# An antibody meets ribosome-binding factor A

How does one binding surface satisfy both oily and charged side chains? This site on ribosome-binding factor A, from the Parcubacteria group, sets a hydrophobic loop beside an acidic loop and a helix bearing both signs of charge. Our antibody Fv must cover nonpolar atoms while compensating any polar group it takes away from water. All structures and binding changes here are computational predictions, not experimental observations.

Target sequence: MKERRRERLASFIREELPDFFKQEFDVLVNVLISILHIEITESGARTDVFVSVFPDDHKEQVAKALKMRENKAAHFLRSRLRSKYAPAVRFHVR

Starting design: VH: QVQLVQSGAEVKKPGASVKVSCKASGYTFTDYNFVWVRQAPGQGLEWMGDLKVDPRKTFYSENFKGRVTMTRDTSTSTVYMELSSLRSEDTAVYYCARKGRTSTRVAHWGQGTLVTVSS VL: DIQMTQSPSSLSASVGDRVTITCQASQDILTFLSWYQQKPGKAPKLLIYYANSLEDGVPSRFSGSGSGQDYTLTISSLQPEDFATYYCLQSAKRPWTFGQGTKLEIK

Predicted complex (target, then binder):
Amino acid sequence: MKERRRERLASFIREELPDFFKQEFDVLVNVLISILHIEITESGARTDVFVSVFPDDHKEQVAKALKMRENKAAHFLRSRLRSKYAPAVRFHVR
Amino acid sequence: QVQLVQSGAEVKKPGASVKVSCKASGYTFTDYNFVWVRQAPGQGLEWMGDLKVDPRKTFYSENFKGRVTMTRDTSTSTVYMELSSLRSEDTAVYYCARKGRTSTRVAHWGQGTLVTVSS
Amino acid sequence: DIQMTQSPSSLSASVGDRVTITCQASQDILTFLSWYQQKPGKAPKLLIYYANSLEDGVPSRFSGSGSGQDYTLTISSLQPEDFATYYCLQSAKRPWTFGQGTKLEIK
Repeated sequence: MKERRRERLASFIREELPDFFKQEFDVLVNVLISILHIEITESGARTDVFVSVFPDDHKEQVAKALKMRENKAAHFLRSRLRSKYAPAVRFHVR
Repeated sequence: QVQLVQSGAEVKKPGASVKVSCKASGYTFTDYNFVWVRQAPGQGLEWMGDLKVDPRKTFYSENFKGRVTMTRDTSTSTVYMELSSLRSEDTAVYYCARKGRTSTRVAHWGQGTLVTVSS
Repeated sequence: DIQMTQSPSSLSASVGDRVTITCQASQDILTFLSWYQQKPGKAPKLLIYYANSLEDGVPSRFSGSGSGQDYTLTISSLQPEDFATYYCLQSAKRPWTFGQGTKLEIK
């Protein structure tokens, strides 16, 4: 995947993925999941999303919940892109 | 060896206050937080609130609205729960328990303190 | 507030039986669920946290499963020391709420 396409995809993911967090974690009142940065592999096969959780009370359980939702996140992004191509998603909590 | 040792049983009259202590040992006190849970005789478990030790912050169940205060003394590694304006329905065993800073896992419990409220 | 509905309220079983206890949350609790065992006069003992993680020192006959709103505690082969009351706890949202308990009695 060319560098410019990766940059546009990363910007798109950064803009759209917060809706996924709001949809999936709305029970966690006053908990903020923020995207720190996004890395897309050179092949375009995988997106690594680095997030923070504030306050940190639920951090361990949010990390587990995000891991369980990686496939669902990929489906969410594909539907928002309206394209046949979107990379797999991996979450990393910092 | 993590231990939470609570103060002894108390008998109180309606309208009085009770302050239950929970002395922690076997770990660095300020690295963990606390939860208070009570259990009326023959009843289930009820969350009363939780206390962040450092910096101090408290969260209280609305069922106790204004009657419960949770404090700590880092110099003695002790947390406290004070319940005021006691009623007969406050008769219960009161437990302190330790919780991690970044999780809601609660594995270490005090032995419980029976508070009896009777006329 | 999140309501936790625990089933059954009581059951009788024999040593060696497979026992299943369920908790249903009124909304998605994101695997923020723990299982506790309590014997008369004792503090609750943590068995399972994060829905399916076994607490250190808890026998492997205890297991947890579930996600979303539906969670299950399983005891694969009941032992004499397992007769107790069992509680689930959700910790996704304050106030934290327990199920009403399941009293497990010898048949």

Numbering runs sequentially along each chain. The prefixes H: and L: mark the antibody's heavy and light chains, and unprefixed residues belong to the target. Each trial is compared with the working design, the best so far.

## The light-chain rim and CDR-H3

Does glutamate in place of L:Lys93 improve binding to the target? No, it is predicted to make binding worse. This CDR-L3 lysine rests against Val27 and Val29 in the hydrophobic loop. Glutamate has a shorter hydrocarbon stem and the opposite charge, which may suit the spot less well, but the variant cannot be placed reliably enough to tell.

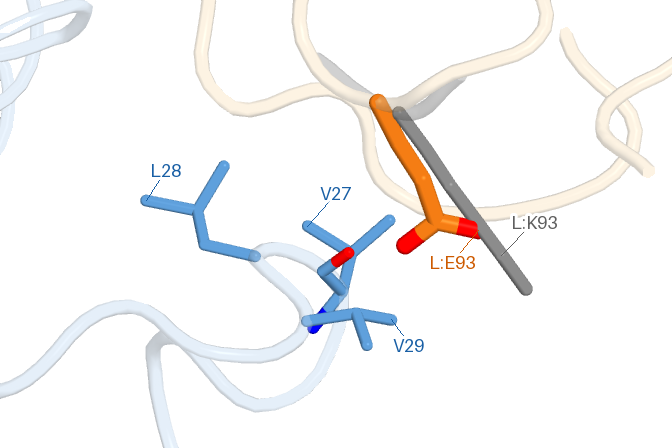
Glutamate (orange) in place of L:Lys93 (gray), overlaid on the earlier pose, with the target's Val27, Leu28 and Val29 in blue. The close-ups each come from a single predicted structure, whose polar contacts are dashed; some don't hold up in repeat predictions, and the text doesn't count them.

So if we put tyrosine in place of L:Asn52, does binding go down? Yes, predicted binding drops sharply. The asparagine, in CDR-L2, hydrogen-bonds to Lys64 on the helix. A bulky ring may be unable to preserve that bond, though without a dependable structure this remains a guess.

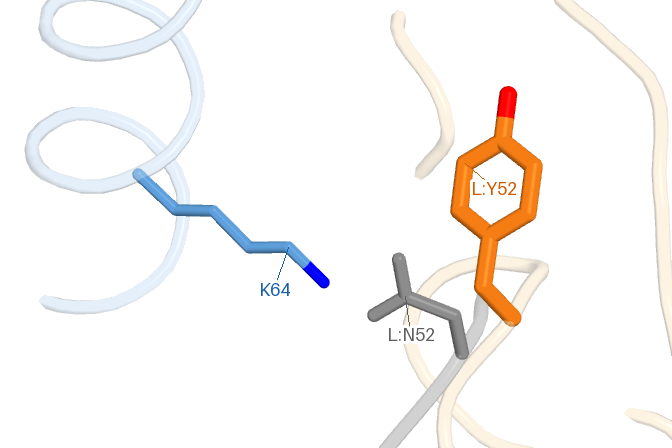
Tyrosine in place of L:Asn52, beside Lys64.

Could proline in place of H:Thr102, leucine in place of H:Thr104 and glutamate in place of L:Thr31 weaken the interaction? Yes, they likely weaken it greatly. In CDR-H3, H:Thr102 makes backbone hydrogen bonds with Lys59 and Glu60 and also bonds to Glu60 through its side chain, while H:Thr104 bonds to Gln61. In CDR-L1, L:Thr31 touches Met68. Proline lacks a backbone NH, and neither it nor leucine has a hydroxyl, so lost hydrogen bonds are plausible. The variant's placement is uncertain, however, and no single mutation can take the blame. We still hold the starting design.

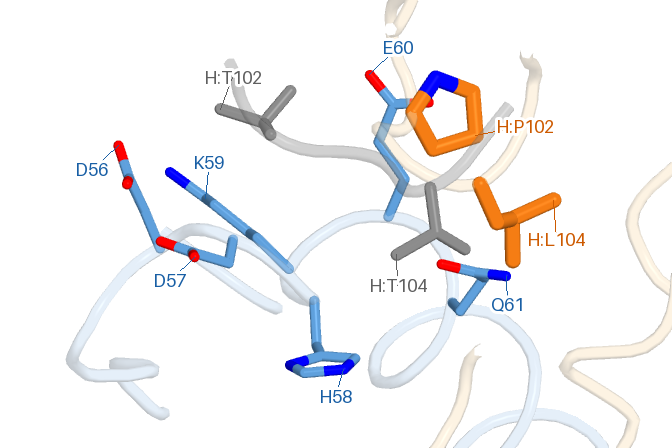
Proline in place of H:Thr102 and leucine in place of H:Thr104, overlaid on the earlier pose, with Asp56 through Gln61.

## CDR-L2 and the helix

Does aspartate in place of L:Ser53 improve binding? Yes, the prediction improves. Serine only grazes Lys64, whereas aspartate forms a salt bridge with it. Giving that positive charge a negative partner probably explains the gain, and L:Asp53 joins the working design.

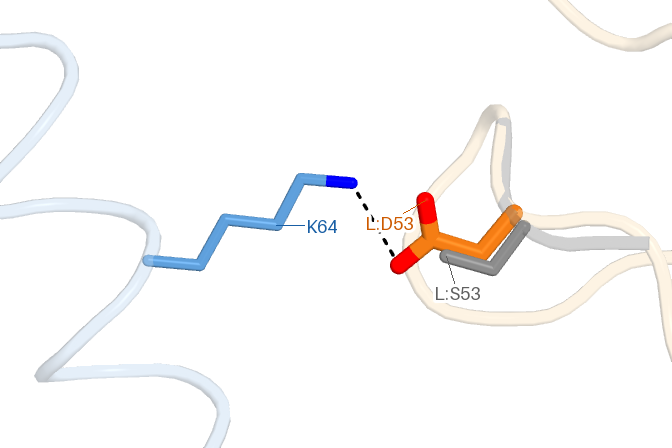
Aspartate in place of L:Ser53, beside Lys64.

If we now introduce asparagine in place of L:Tyr50, does binding go down? No, computed binding goes up, and we keep the mutation. Tyrosine lies across Glu60, Gln61 and Lys64 and hydrogen-bonds to Glu60. Asparagine retains the contact and backbone hydrogen bond with Lys64 but bonds to Gln61, while H:Thr102 settles against Glu60. A small polar group directed at Gln61 seems to be worth more here than a broad ring.

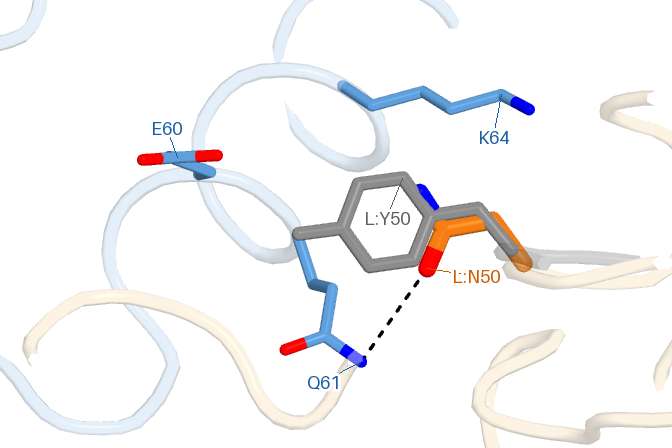
Asparagine in place of L:Tyr50, with Glu60, Gln61 and Lys64.

## CDR-L3 and its neighbours

Could threonine in place of L:Ala92 weaken the interaction? Unlikely; it is expected to strengthen it. Both residues touch Val27, but threonine recovers a backbone hydrogen bond to His58 that had lapsed since the starting design. H:Thr104 also comes against His58. The branched side chain may fill this junction more snugly, and we carry it forward.

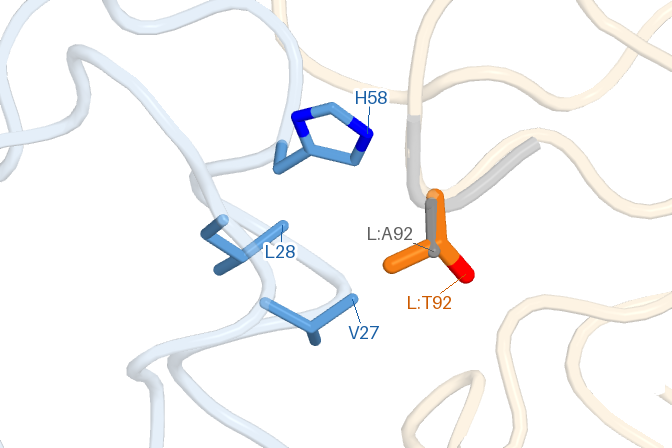
Threonine in place of L:Ala92, with Val27, Leu28 and His58.

Does binding improve with tyrosine in place of H:Lys52, serine in place of L:Asp53 and alanine in place of L:Thr92? No, it is predicted to become far worse. H:Lys52, in CDR-H2, forms a salt bridge with Asp57; tyrosine touches and hydrogen-bonds to that aspartate but cannot balance its charge. L:Arg94 loses its own bridge to Asp57, and the reversions give up the Lys64 bridge and the His58 bond. Lost charge pairing probably matters, though we cannot apportion the cost.

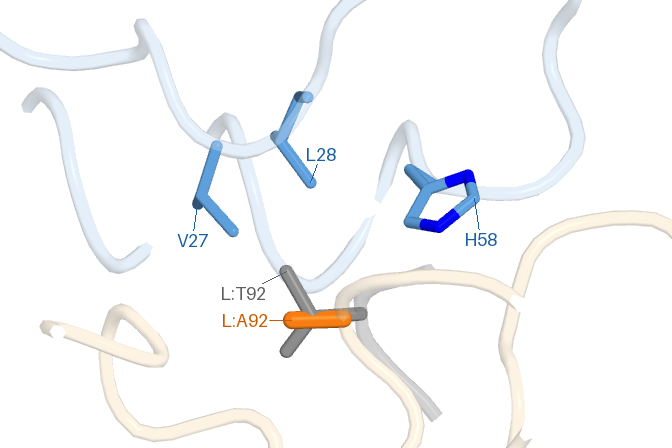
Alanine in place of L:Thr92, with Val27, Leu28 and His58.

So if we introduce lysine in place of H:Thr102, alanine in place of L:Thr92 and asparagine in place of L:Arg94, does binding go down? Yes, modelled binding falls steeply. The new lysine keeps the backbone bonds but loses threonine's side-chain bond to Glu60 and brings positive charge close to Lys59. L:Asn94 lets go of Asp57, and alanine again lacks the His58 bond. Any of these could contribute, and we keep none of the mutations.

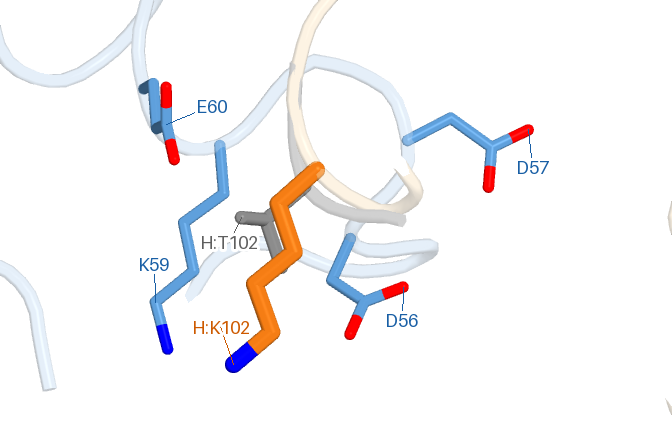
Lysine in place of H:Thr102, with Asp56, Asp57, Lys59 and Glu60.

Could asparagine in place of L:Asp28, with valine in place of both L:Thr31 and L:Thr92, weaken the interaction? Unlikely; the prediction is for stronger binding. Valine resembles threonine in shape, with a methyl for the hydroxyl. L:Thr31 has by now no lasting contact, whereas L:Val31 nestles against Gln61, Lys64 and Met68. L:Val92 gives up the His58 bond but reaches Leu28 as well as Val27. L:Asn28, like the aspartate, merely brushes Val27. Added nonpolar contact may outweigh the losses around His58, but the credit belongs to the set, and all three enter the working design.

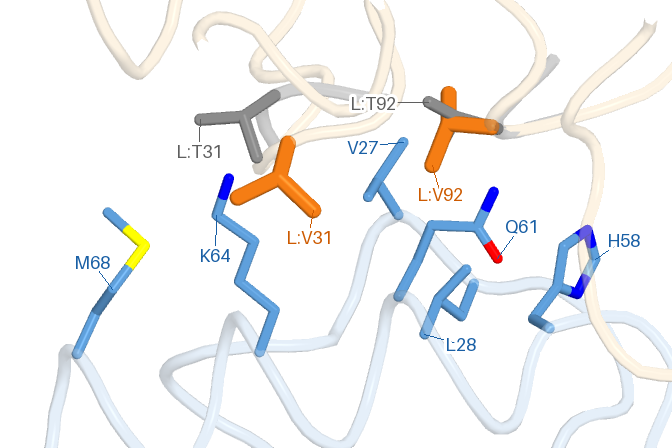
Valine in place of L:Thr92 and of L:Thr31, with Val27, Leu28, His58, Gln61, Lys64 and Met68.

## Around Gln61 and Lys64

Does leucine in place of L:Asn52 improve binding? No, predicted binding is worse. Leucine is close in size but cannot accept the hydrogen bond from Lys64, and it finds no stable contact instead. L:Asn50 loses its backbone bond to Lys64 too. Together with the earlier tyrosine, this suggests that the amide matters, so asparagine stays.

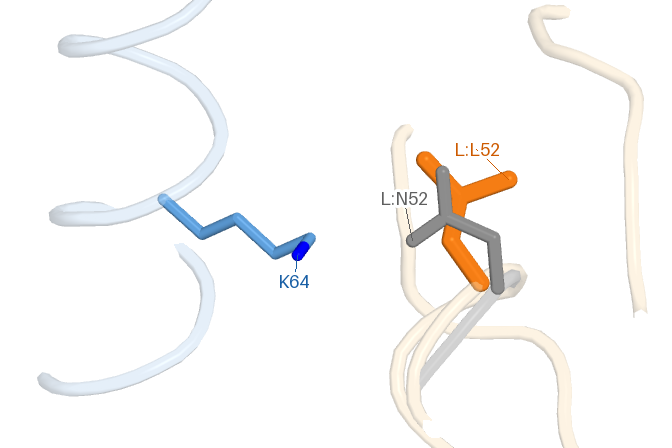
Leucine in place of L:Asn52, beside Lys64.

If we put lysine in place of H:Arg105, histidine in place of L:Asn50 and glycine in place of L:Asp53, does binding go down? Yes, the computed drop is large. H:Lys105 skims Gln61 much as arginine does. Histidine stays against the helix without the Gln61 hydrogen bond, glycine forfeits the Lys64 salt bridge, and H:Thr104 loses its backbone bond to Gln61. These polar losses together are the likely cause, and we set the variant aside.

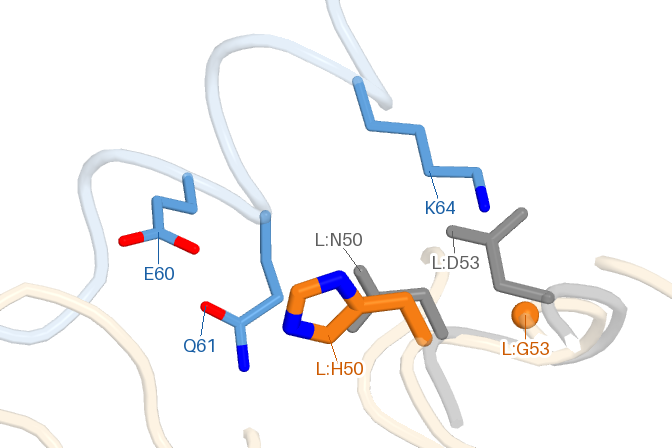
Histidine in place of L:Asn50 and glycine in place of L:Asp53, with Glu60, Gln61 and Lys64.

Could phenylalanine in place of H:Ala107, tyrosine in place of L:Asn50 and alanine in place of L:Val92 weaken the interaction? Yes, that is the prediction. Neither H:Ala107 nor its replacement holds a contact with the target. Tyrosine trades the Gln61 bond back for one to Glu60, and alanine falls short of Leu28. L:Lys93 regains Val27 and Val29, apparently without making up the difference. The working design stands.

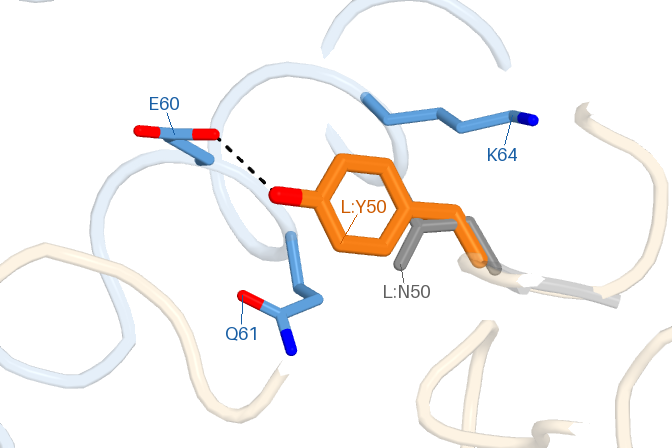
Tyrosine in place of L:Asn50, with Glu60, Gln61 and Lys64.

## From the hydrophobic loop to the helix

Does leucine in place of L:Phe32 improve binding? No, it is expected to make binding worse. This CDR-L1 ring spans Leu28, His58 and Gln61. Leucine misses Leu28, and neighbouring L:Val31 slips off Gln61 and Lys64. Despite new contacts elsewhere with His58 and Gln61, the ring's reach seems more valuable, and we retain it.

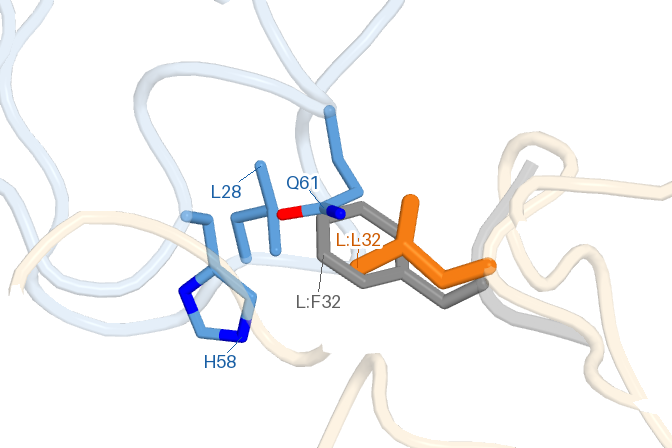
Leucine in place of L:Phe32, with Leu28, His58 and Gln61.

So if we introduce tryptophan in place of L:Leu30, does binding go down? Yes, predicted binding drops a long way. Leucine sits against Phe25, Val27 and Leu28. Tryptophan keeps these partners, touches Glu24 and hydrogen-bonds to its backbone, while L:Val92 loses Val27. Crowding is possible, but the contacts do not explain so large a fall.

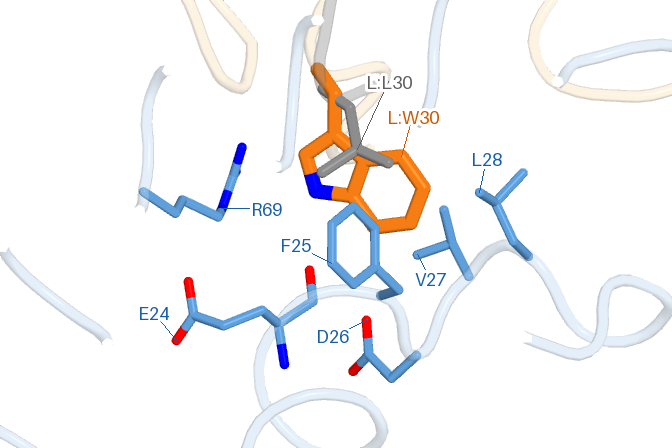
Tryptophan in place of L:Leu30, with Glu24 through Leu28 and Arg69.

Could arginine in place of L:Leu30 weaken the interaction? Yes, it is predicted to weaken it severely. No trustworthy arrangement emerges, so we can only infer that a long, charged side chain suits this oily patch poorly. Both replacements are larger than leucine, which stays.

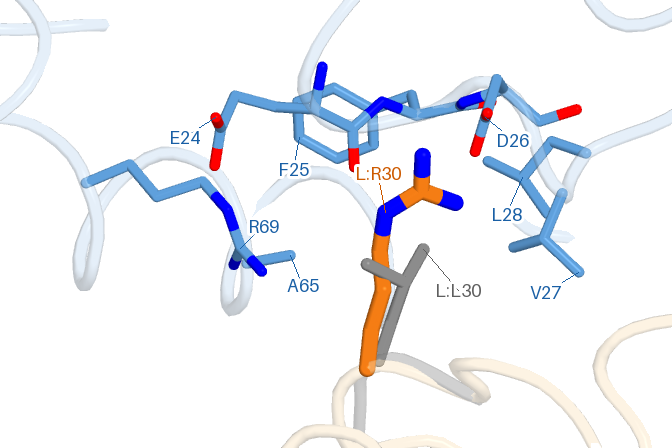
Arginine in place of L:Leu30, overlaid on the earlier pose, with Glu24 through Leu28, Ala65 and Arg69.

Does serine in place of L:Asn50 improve binding? No, the computed effect is roughly neutral. Serine no longer presses against Gln61 and Lys64, yet keeps the hydrogen bond to the first and the backbone bond to the second. Contacts shift elsewhere, with H:Ser103 gaining a Gln61 bond as H:Thr104 loses one. Hydrogen bonding appears to count for more than bulk here, and with no clear gain we keep asparagine.

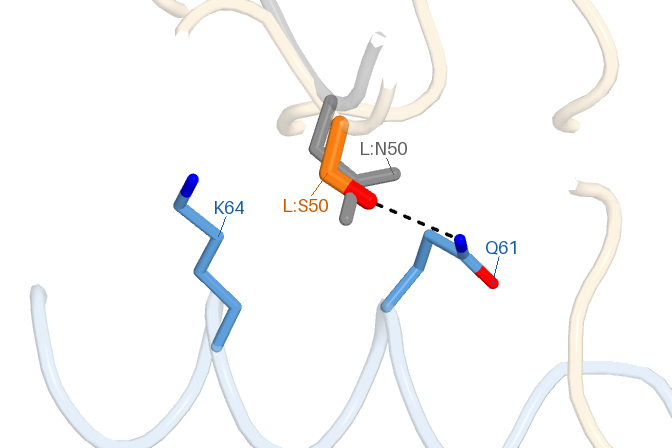
Serine in place of L:Asn50, with Gln61 and Lys64.

## The whole interface

The best design carries L:Asn28, L:Val31, L:Asn50, L:Asp53 and L:Val92 with an unchanged heavy chain. It is predicted to bind far better than the start, and its interface is modelled with confidence.

Final design: VH: QVQLVQSGAEVKKPGASVKVSCKASGYTFTDYNFVWVRQAPGQGLEWMGDLKVDPRKTFYSENFKGRVTMTRDTSTSTVYMELSSLRSEDTAVYYCARKGRTSTRVAHWGQGTLVTVSS VL: DIQMTQSPSSLSASVGDRVTITCQASQNILVFLSWYQQKPGKAPKLLIYNANDLEDGVPSRFSGSGSGQDYTLTISSLQPEDFATYYCLQSVKRPWTFGQGTKLEIK

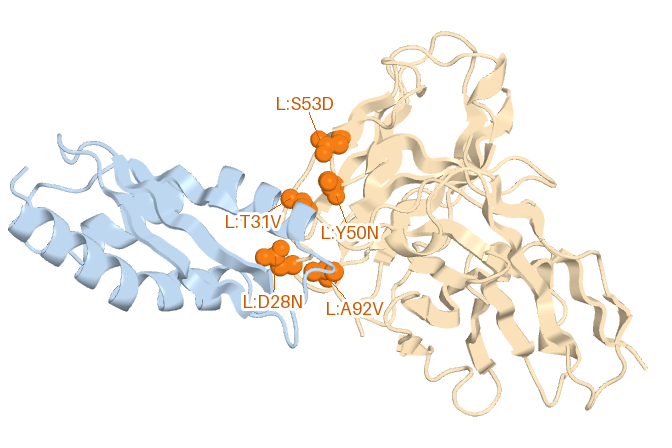
The final complex, with the target pale blue, the antibody pale orange and side chains that differ from the start as orange spheres.

What, then, does this target want? At the hydrophobic loop, the predictions favor nonpolar side chains of fitting size: L:Leu30, the ring of L:Phe32 and a small branched residue such as L:Val92. Along the helix, they favor a small polar partner for Gln61, either L:Asn50 or serine, with the amide of L:Asn52 and the negative charge of L:Asp53 meeting Lys64. They also support L:Val31 against the helix, the positive H:Lys52 facing Asp57, and the hydrogen bonds of H:Thr102 and H:Thr104, though only through combined mutations.

They argue against tryptophan or arginine in place of L:Leu30, shrinking L:Phe32, removing the amide of L:Asn52, and an acid in place of L:Lys93. Above all, they favor matching chemistry over sheer size, since a side chain that touches more of this target does not necessarily serve it better.